# Fitting an antibody to a charged loop on an mRNA interferase

How does an antibody grip a loop that mixes opposite charges with small residues and exposed backbone? That was the problem posed by this site on an mRNA interferase, where any polar group taken out of water would need a new partner.

The target sequence was: MNEIFVRGNIYLANLNPSRGAEVGKVRPVLVIQSNKLNEINYSTVNILPLTTALMNDEFLRLRVVKRNKLSHDSDVLCTQFRALDIGKFTSSAIATLNADEMQQIEQKIEWILGFND

The starting antibody Fv was: VH: EVQLVESGGGLVQPGGSLRLSCAASGFTIGDYDMNWVRQAPGKGLEWVGEIEVYGDIITTHYAESVKGRFTISRDDSKNSLYLQMNSLKTEDTAVYYCARYVGYRTSGKQYFYAFDPWGQGTTVTVSS VL: DIVMTQTPLSLSVTPGQPASISCKSSQSVSEFGEFDLLNWVLQKPGQSPQRLIYEASNRASGVPDRFSGSGSGTDFTLKISRVEAEDVGVYYCMQTLWHSTFGQGTKLEIK

Backbone model:
Amino acid sequence: MNEIFVRGNIYLANLNPSRGAEVGKVRPVLVIQSNKLNEINYSTVNILPLTTALMNDEFLRLRVVKRNKLSHDSDVLCTQFRALDIGKFTSSAIATLNADEMQQIEQKIEWILGFND
Amino acid sequence: EVQLVESGGGLVQPGGSLRLSCAASGFTIGDYDMNWVRQAPGKGLEWVGEIEVYGDIITTHYAESVKGRFTISRDDSKNSLYLQMNSLKTEDTAVYYCARYVGYRTSGKQYFYAFDPWGQGTTVTVSS
Amino acid sequence: DIVMTQTPLSLSVTPGQPASISCKSSQSVSEFGEFDLLNWVLQKPGQSPQRLIYEASNRASGVPDRFSGSGSGTDFTLKISRVEAEDVGVYYCMQTLWHSTFGQGTKLEIK
């Protein structure tokens, strides 16, 4: 699958090691990196994972209500930033965050990474 | 080659507590979602709860009938899953199974998910 | 909770004859618009449950080809083309989309 990743879209990916043909469950992840990197199909993609184990945390999480193919309300885990090999993605886009949601994610990342320290 | 073995069942009075264990072999328990399923005498299967793994992030979910009373945990150094059962009721009498939730890769990137393996079960009896 | 309803709840079948079990879910069991998270599980007498069919139609390793699954969305069927004595047990459909739930079970017996 030759997916062109878009910043602000949610995809499914495998975050766990595989054991031969056996794999863990795929998980929703938010693409957070610049679309300029996405356009050149860089070998890794920077993401934040989502969880259905909801917790009220205004600093470290963003609540995303269910939408499109995202079947359950979820929290974006803003402290769990990571680069994921492109081969770990298993779907096309399943949902999208709007501009306000993306701005909130960006502000949380800035705080978490200490850009205002 | 992959195997799950439950233990820790027994007889307990209502209001009591019991801790079940599920030992995994042939795979690393921390790489997969794990589940507890129970079967009351003469009844069908009932899901109890799960522990999900998101790389380093671990979450749990429970059936409403046990929420607040049961806790699922895991010890990676022992490759084992646990079910802590508190405030037991006679309705909790059942055989308790643990099961791994696993995908099997087919052609392309498609995966098909099932509970596999299941353990042999351990019996919990709650009666006065 | 997603309610899974099986029919019939019991079957008595002459060896060599076909059997069919229906499973209906109270809502779609498709996750992310891609996966029908519907499994069939067999519990033989005195044994723990074992996998049979995953994602509606895929036979698990070691399952004979006389077993087949079909359906999508909310309506699913398990068929056994020619029942054998070893097929005795209770068949459950289960969904794994949200807080996994099981059908009531269908007990298969030989006449």

All structures and binding outcomes here were a computer model's predictions, not measurements. H: and L: mark the antibody's heavy and light chains, and target residues carry no prefix. Numbering is sequential along each chain. Each variant was compared with the reference, the best design so far, and its substitutions were kept only if it improved on that design.

## 1. H:Y113->G and L:W98->Y

We began with two aromatics. H:Y113 hydrogen-bonded to the backbone of G24 and V26 and lay against G24 and K25, while L:W98 rested on T52 and H72.

The variant was predicted to bind more weakly. It had no reliable pose, so contacts could not explain the result, although glycine could not have supplied the tyrosine's ring or hydroxyl.

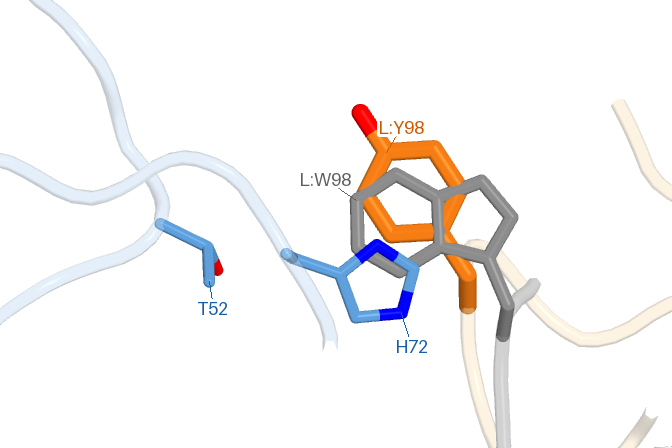
L:W98->Y beside T52 and H72, with the old side chain gray, the new one orange and target residues blue. In every panel, a dashed line is a polar contact in that particular model; a bond that most other predictions lack is treated as absent in the text.

## 2. H:R105->Y and L:F35->L

H:R105 made a backbone-to-backbone hydrogen bond with A21, and L:F35 had no consistent target contact.

This pair was computed to be unfavorable, and the starting design remained the reference. The model could not place the variant with confidence, leaving the cause open.

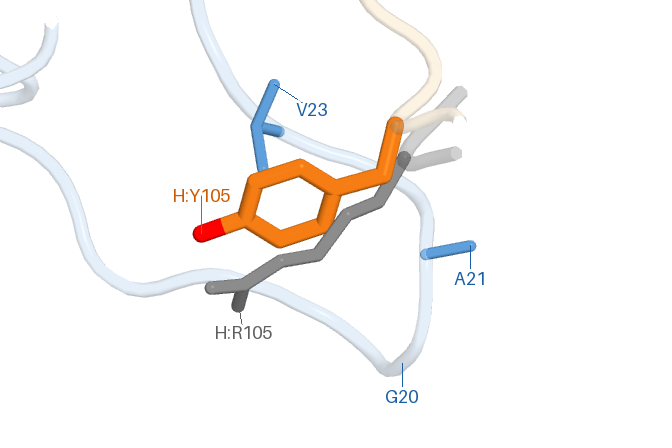
H:R105->Y near G20, A21 and V23.

## 3. H:Y111->V and L:L97->R

H:Y111 leaned on V23, while L:L97 only grazed H72.

The variant was predicted to bind more tightly and became the reference. Valine still reached V23, and arginine settled against H72. In the first light-chain loop, L:E31 gained a hydrogen bond to H72 and L:F32 met P28. A better-seated light chain may have helped, though this variant could not separate the two substitutions.

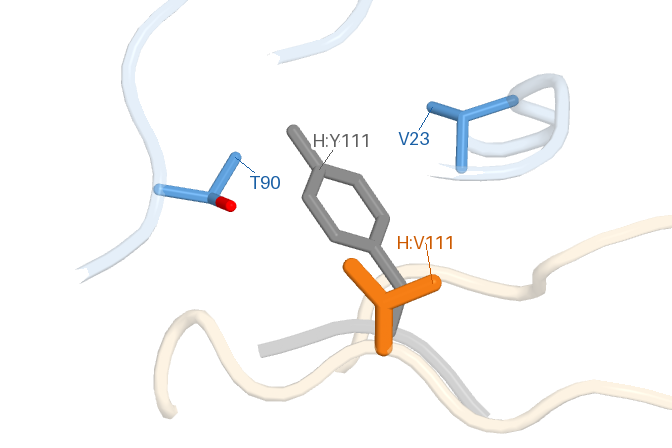
H:Y111->V with V23 and T90.

## 4. H:Y54->A and L:T96->I

In the second heavy-chain loop, H:Y54 touched R27 and T51 and hydrogen-bonded to T51. L:T96 made no lasting contact.

This variant was predicted to bind much more tightly, and both substitutions entered the reference. Alanine stayed against R27, and L:I96 remained unengaged. H:I57 gained contact with P49, while H:Y113 stopped packing against G24. Removing the ring perhaps let its loop settle better, even at the price of a hydrogen bond.

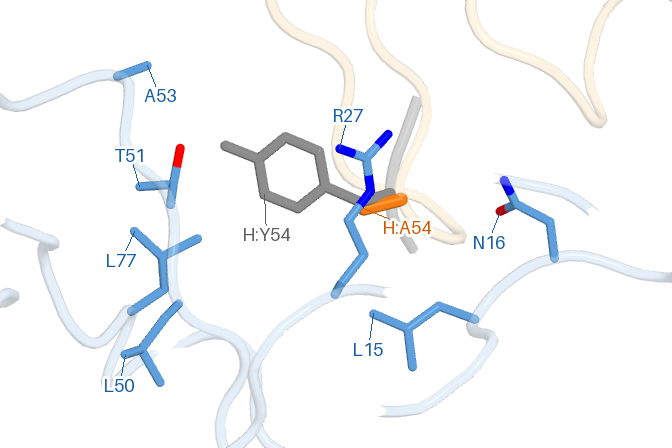
H:Y54->A among N16, R27, T51 and their neighbors.

## 5. H:Y101->L and H:Q110->H

Both positions sat in the third heavy-chain loop, where H:Y101 lay along K25 and H:Q110 had no regular partner.

Weaker binding was predicted. Leucine still touched K25 and histidine found no partner, but the H:E52 salt bridge to K25 disappeared, as did the hydrogen bonds from L:E31 to H72 and from the L:F32 backbone to S71. The tyrosine may have held the lysine in position for its salt bridge.

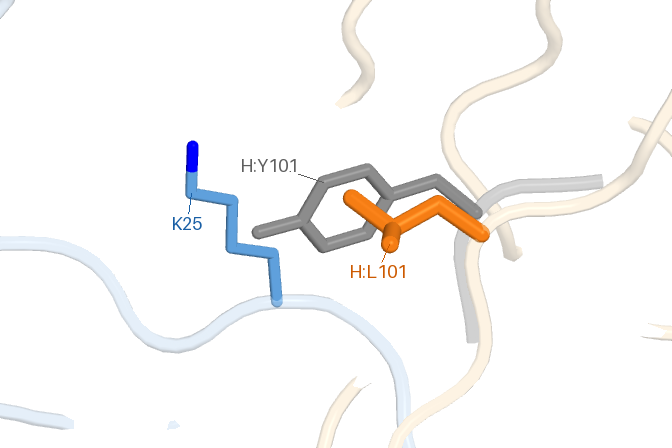
H:Y101->L next to K25.

## 6. H:R105->K and H:K109->G

H:R105 now rested on A21 as well as bonding to its backbone. H:K109 did not consistently reach the target.

Predicted binding was essentially unchanged, so the reference stayed. Lysine preserved both A21 interactions, and glycine added none. That tolerance made sense for a hydrogen bond formed by the main chain.

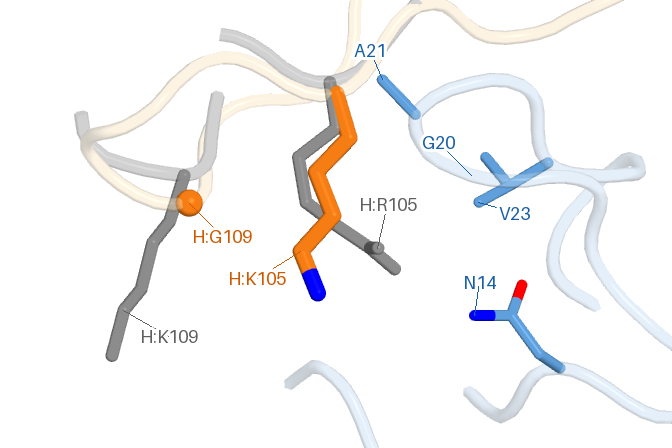
H:R105->K and H:K109->G with N14, G20, A21 and V23.

## 7. H:Y101->L and H:R105->K

Here the tyrosine against K25 was replaced together with the arginine against A21.

The combination was computed to be unfavorable. Leucine kept touching K25, and H:K105 held A21 while adding V23. However, H:E52 again lost K25, and H:Y113 lost its hydrogen bond to G24. The same broken salt bridge in two variants pointed toward their shared substitution, H:Y101->L.

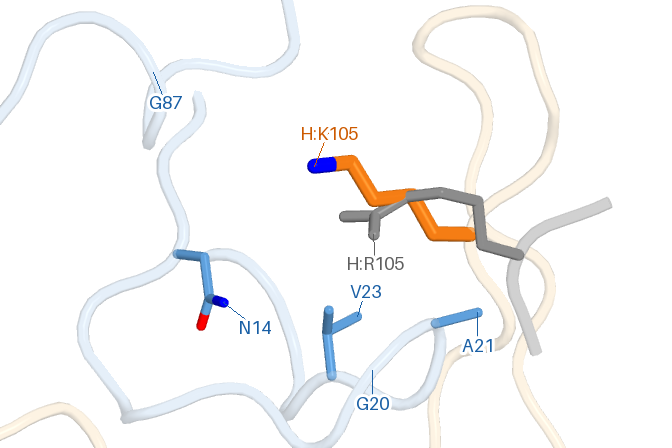
H:R105->K in the vicinity of G20, A21 and V23.

## 8. H:A54->Y and H:R105->K

H:A54, which touched R27, returned to tyrosine, and the arginine at A21 again became lysine.

The variant was predicted to bind more weakly. Tyrosine contacted R27 and T51, and lysine contacted A21 and V23, but H:I57 lost P49. Since the lysine had been tolerated in variant 6, the restored ring was the likelier cause.

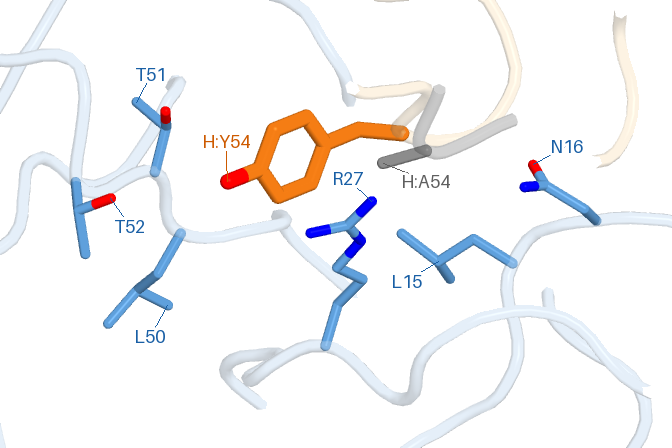
H:A54->Y with surrounding residues including N16, R27 and T51.

## 9. H:Y101->I and L:E31->D

In the reference, H:Y101 flanked K25 and L:E31 hydrogen-bonded to H72.

These substitutions were computed to be unfavorable. Isoleucine made no stable contact, and the shorter acid switched to S71. Although the L:I96 backbone gained a hydrogen bond to K25, H:E52 lost its bridge to that lysine and H:Y113 its bond to G24. Again, a branched aliphatic side chain seemed a poor stand-in for the ring.

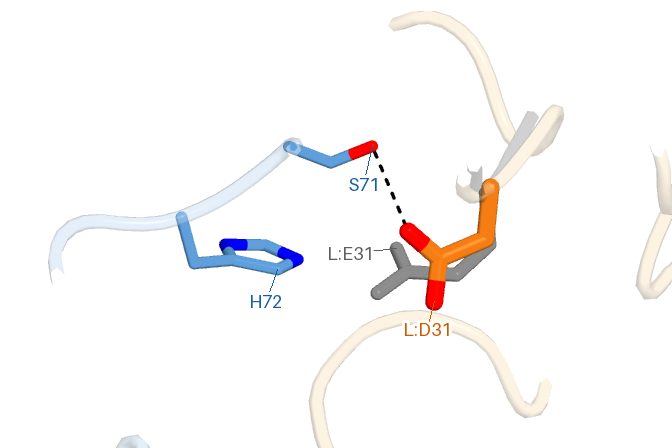
L:E31->D beside S71 and H72.

## 10. H:R105->K and L:R97->L

H:R105 held A21, while L:R97 by now only brushed S71 and H72.

The model predicted weaker binding. Lysine retained the A21 contacts and leucine skimmed H72, but the hydrogen bond from L:E31 to H72 vanished. That bond had arrived with L:R97 and now left with it, suggesting that the arginine helped indirectly, perhaps by orienting the glutamate.

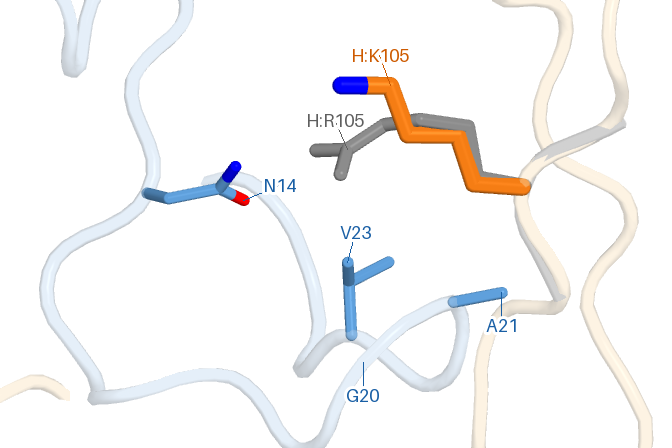
H:R105->K alongside N14, G20, A21 and V23.

## 11. H:Y113->L and L:W98->E

H:Y113 bonded to the backbone of G24 and V26 and pressed against K25. L:W98 covered T52 and H72.

This variant was predicted to bind far more weakly. Leucine had no dependable contact, glutamate kept only H72, and L:F35 lost a contact with V26. Leaving backbone groups without their hydroxyl partner was a plausible cost, though the new charge could also have contributed.

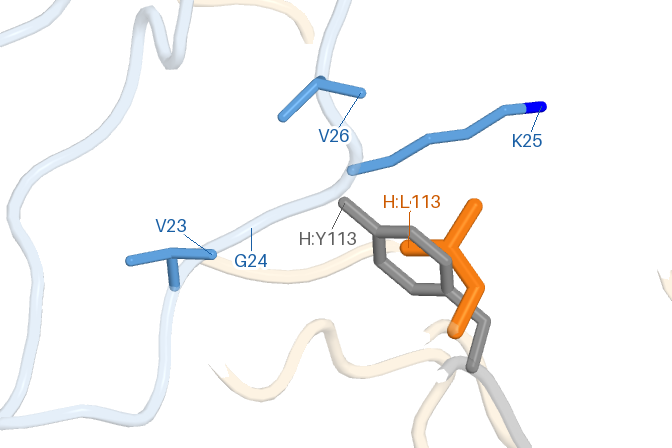
H:Y113->L at V23, G24, K25 and V26.

## 12. H:V53->T and L:W98->M

H:V53 used its backbone to hydrogen-bond with N16 and R27, and L:W98 lay over T52 and H72.

The pair was computed to be roughly neutral and was not kept. Threonine preserved both bonds, while methionine touched only H72. Apparently a flexible nonpolar side chain could replace the indole here, even without reaching T52.

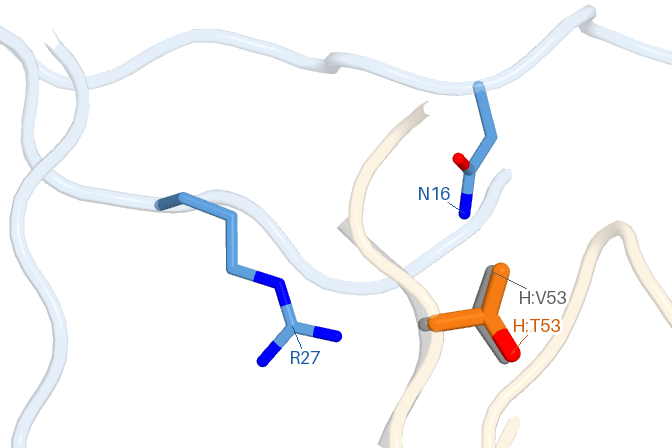
H:V53->T with N16 and R27.

## 13. H:V53->T and L:F32->D

The same substitution beside N16 and R27 now accompanied one at L:F32, which nestled against L12, P28 and I94 and bonded through its backbone to S71.

The result was computed to be strongly unfavorable. Aspartate left the hydrophobic patch for a salt bridge with K69. Other contacts shifted too: H:H61 gained a hydrogen bond to T52, but those from H:T53 to R27, H:Y113 to V26 and L:E31 to H72 were lost. With threonine tolerated in variant 12, the missing phenyl ring was the probable cause.

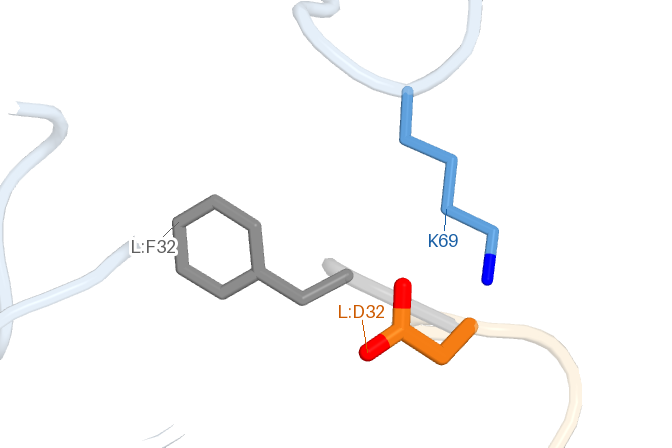
L:F32->D near K69, with the old binder superimposed on the new pose.

## 14. H:A54->Y and L:W98->Y

Tyrosine replaced both the alanine against R27 and the tryptophan against T52 and H72.

The variant was predicted to bind more weakly. H:Y54 touched L15, R27 and T51 and hydrogen-bonded to the latter two, while L:Y98 retained only H72. The contacts did not clearly explain the decline, though it echoed the result with H:Y54 in variant 8.

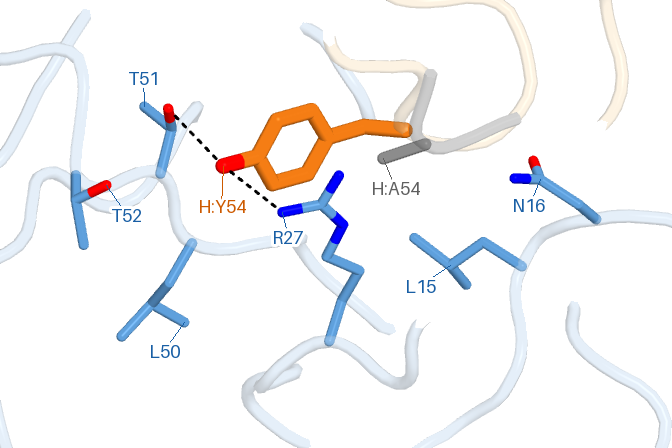
H:A54->Y amid L15, R27, T51 and nearby residues.

## 15. H:D33->T and H:E52->R

Both acids formed salt bridges with R27, and H:E52 also paired with K25.

Far weaker binding was predicted, and no trustworthy pose emerged. Removing two negative charges and adding a positive one opposite these basic residues presumably turned attraction into repulsion.

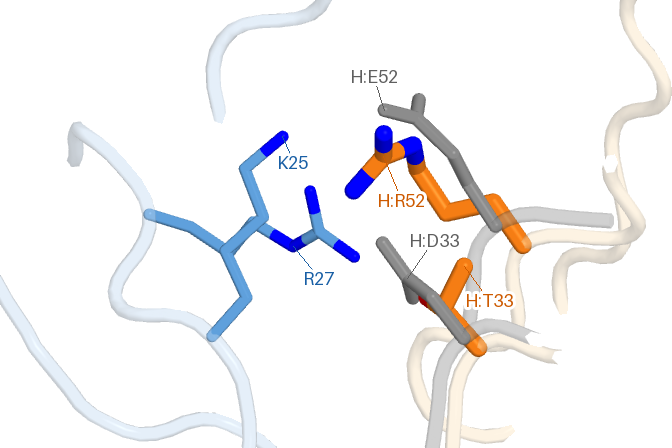
H:D33->T and H:E52->R near K25 and R27, with the variant superimposed on the earlier design's pose.

## 16. H:D33->E and H:T59->L

H:D33 paired with R27, and H:T59 sat against A53.

Although charge was conserved, the variant was computed to be highly unfavorable. The longer acid paired with K25 instead of R27, and leucine touched T51 as well as A53. Either the redirected salt bridge or the added bulk could have been responsible.

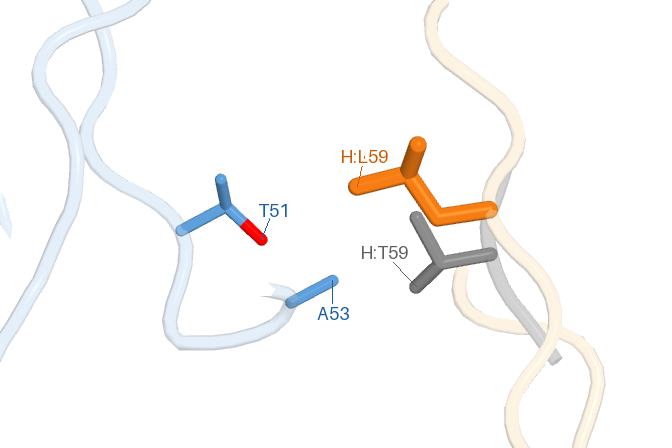
H:T59->L beside T51 and A53.

## 17. H:A54->W and H:R105->K

H:A54 offered R27 just a methyl side chain, and H:R105 held A21.

This variant was predicted to bind more weakly. Tryptophan spread across L15, R27, V29 and P49, and lysine kept A21. H:D56 gained a salt bridge to R82, but H:Y113 lost its hydrogen bond to V26. The large ring may have won local contacts at the expense of the overall fit.

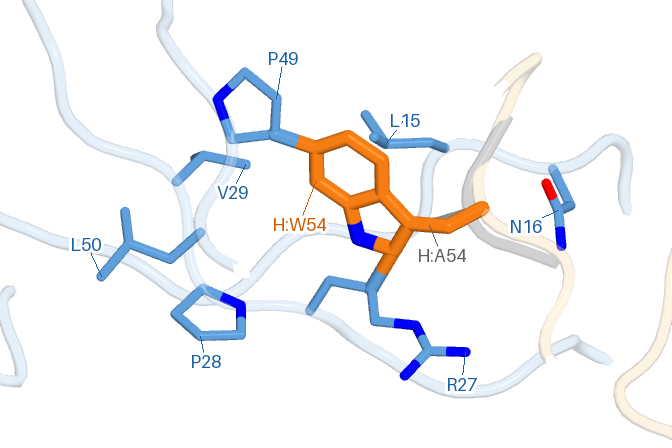
H:A54->W among residues including L15, R27, V29 and P49.

## What this target asked of a binder

The best design was variant 4, predicted to bind much more tightly than the start. It carried H:Y54->A, H:Y111->V, L:T96->I and L:L97->R.

Its sequence was: VH: EVQLVESGGGLVQPGGSLRLSCAASGFTIGDYDMNWVRQAPGKGLEWVGEIEVAGDIITTHYAESVKGRFTISRDDSKNSLYLQMNSLKTEDTAVYYCARYVGYRTSGKQVFYAFDPWGQGTTVTVSS VL: DIVMTQTPLSLSVTPGQPASISCKSSQSVSEFGEFDLLNWVLQKPGQSPQRLIYEASNRASGVPDRFSGSGSGTDFTLKISRVEAEDVGVYYCMQIRWHSTFGQGTKLEIK

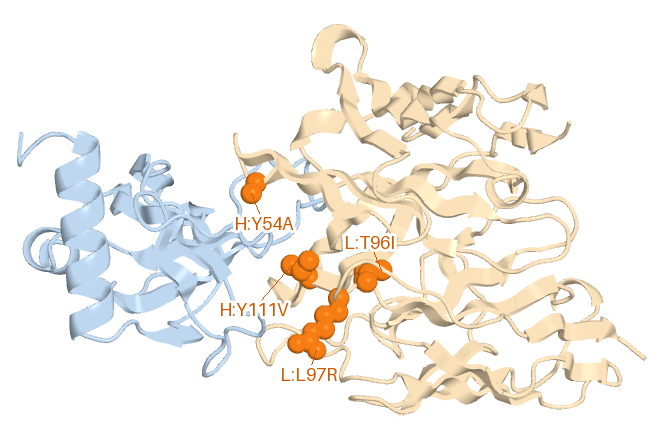
The final complex, with the target pale blue, the binder pale orange and side chains that differ from the start as orange spheres.

The predictions favored a binder organized around K25 and R27. The acids H:D33 and H:E52 met those charges, and their reach probably mattered as well as their sign. Two tyrosines appeared to support them, H:Y101 lying along K25 and H:Y113 bonding to the backbone on either side of it. The neighboring stretch of loop was held by main-chain hydrogen bonds from H:G103 and H:R105, with lysine tolerated at the latter position.

On the light chain, the predictions favored a hydrophobic ring at L:F32 against L12, P28 and I94, and the pairing of L:E31 with L:R97 near H72. Either tryptophan or methionine seemed to serve at L:98. At H:54, a small side chain was preferred.

The choices to avoid, as far as paired substitutions could show, were large aromatics at H:54, nonaromatic replacements for H:Y101 or H:Y113, charge on the hydrophobic patch, and disruption of the acid pair. Additional contacts alone did not guarantee tighter predicted binding.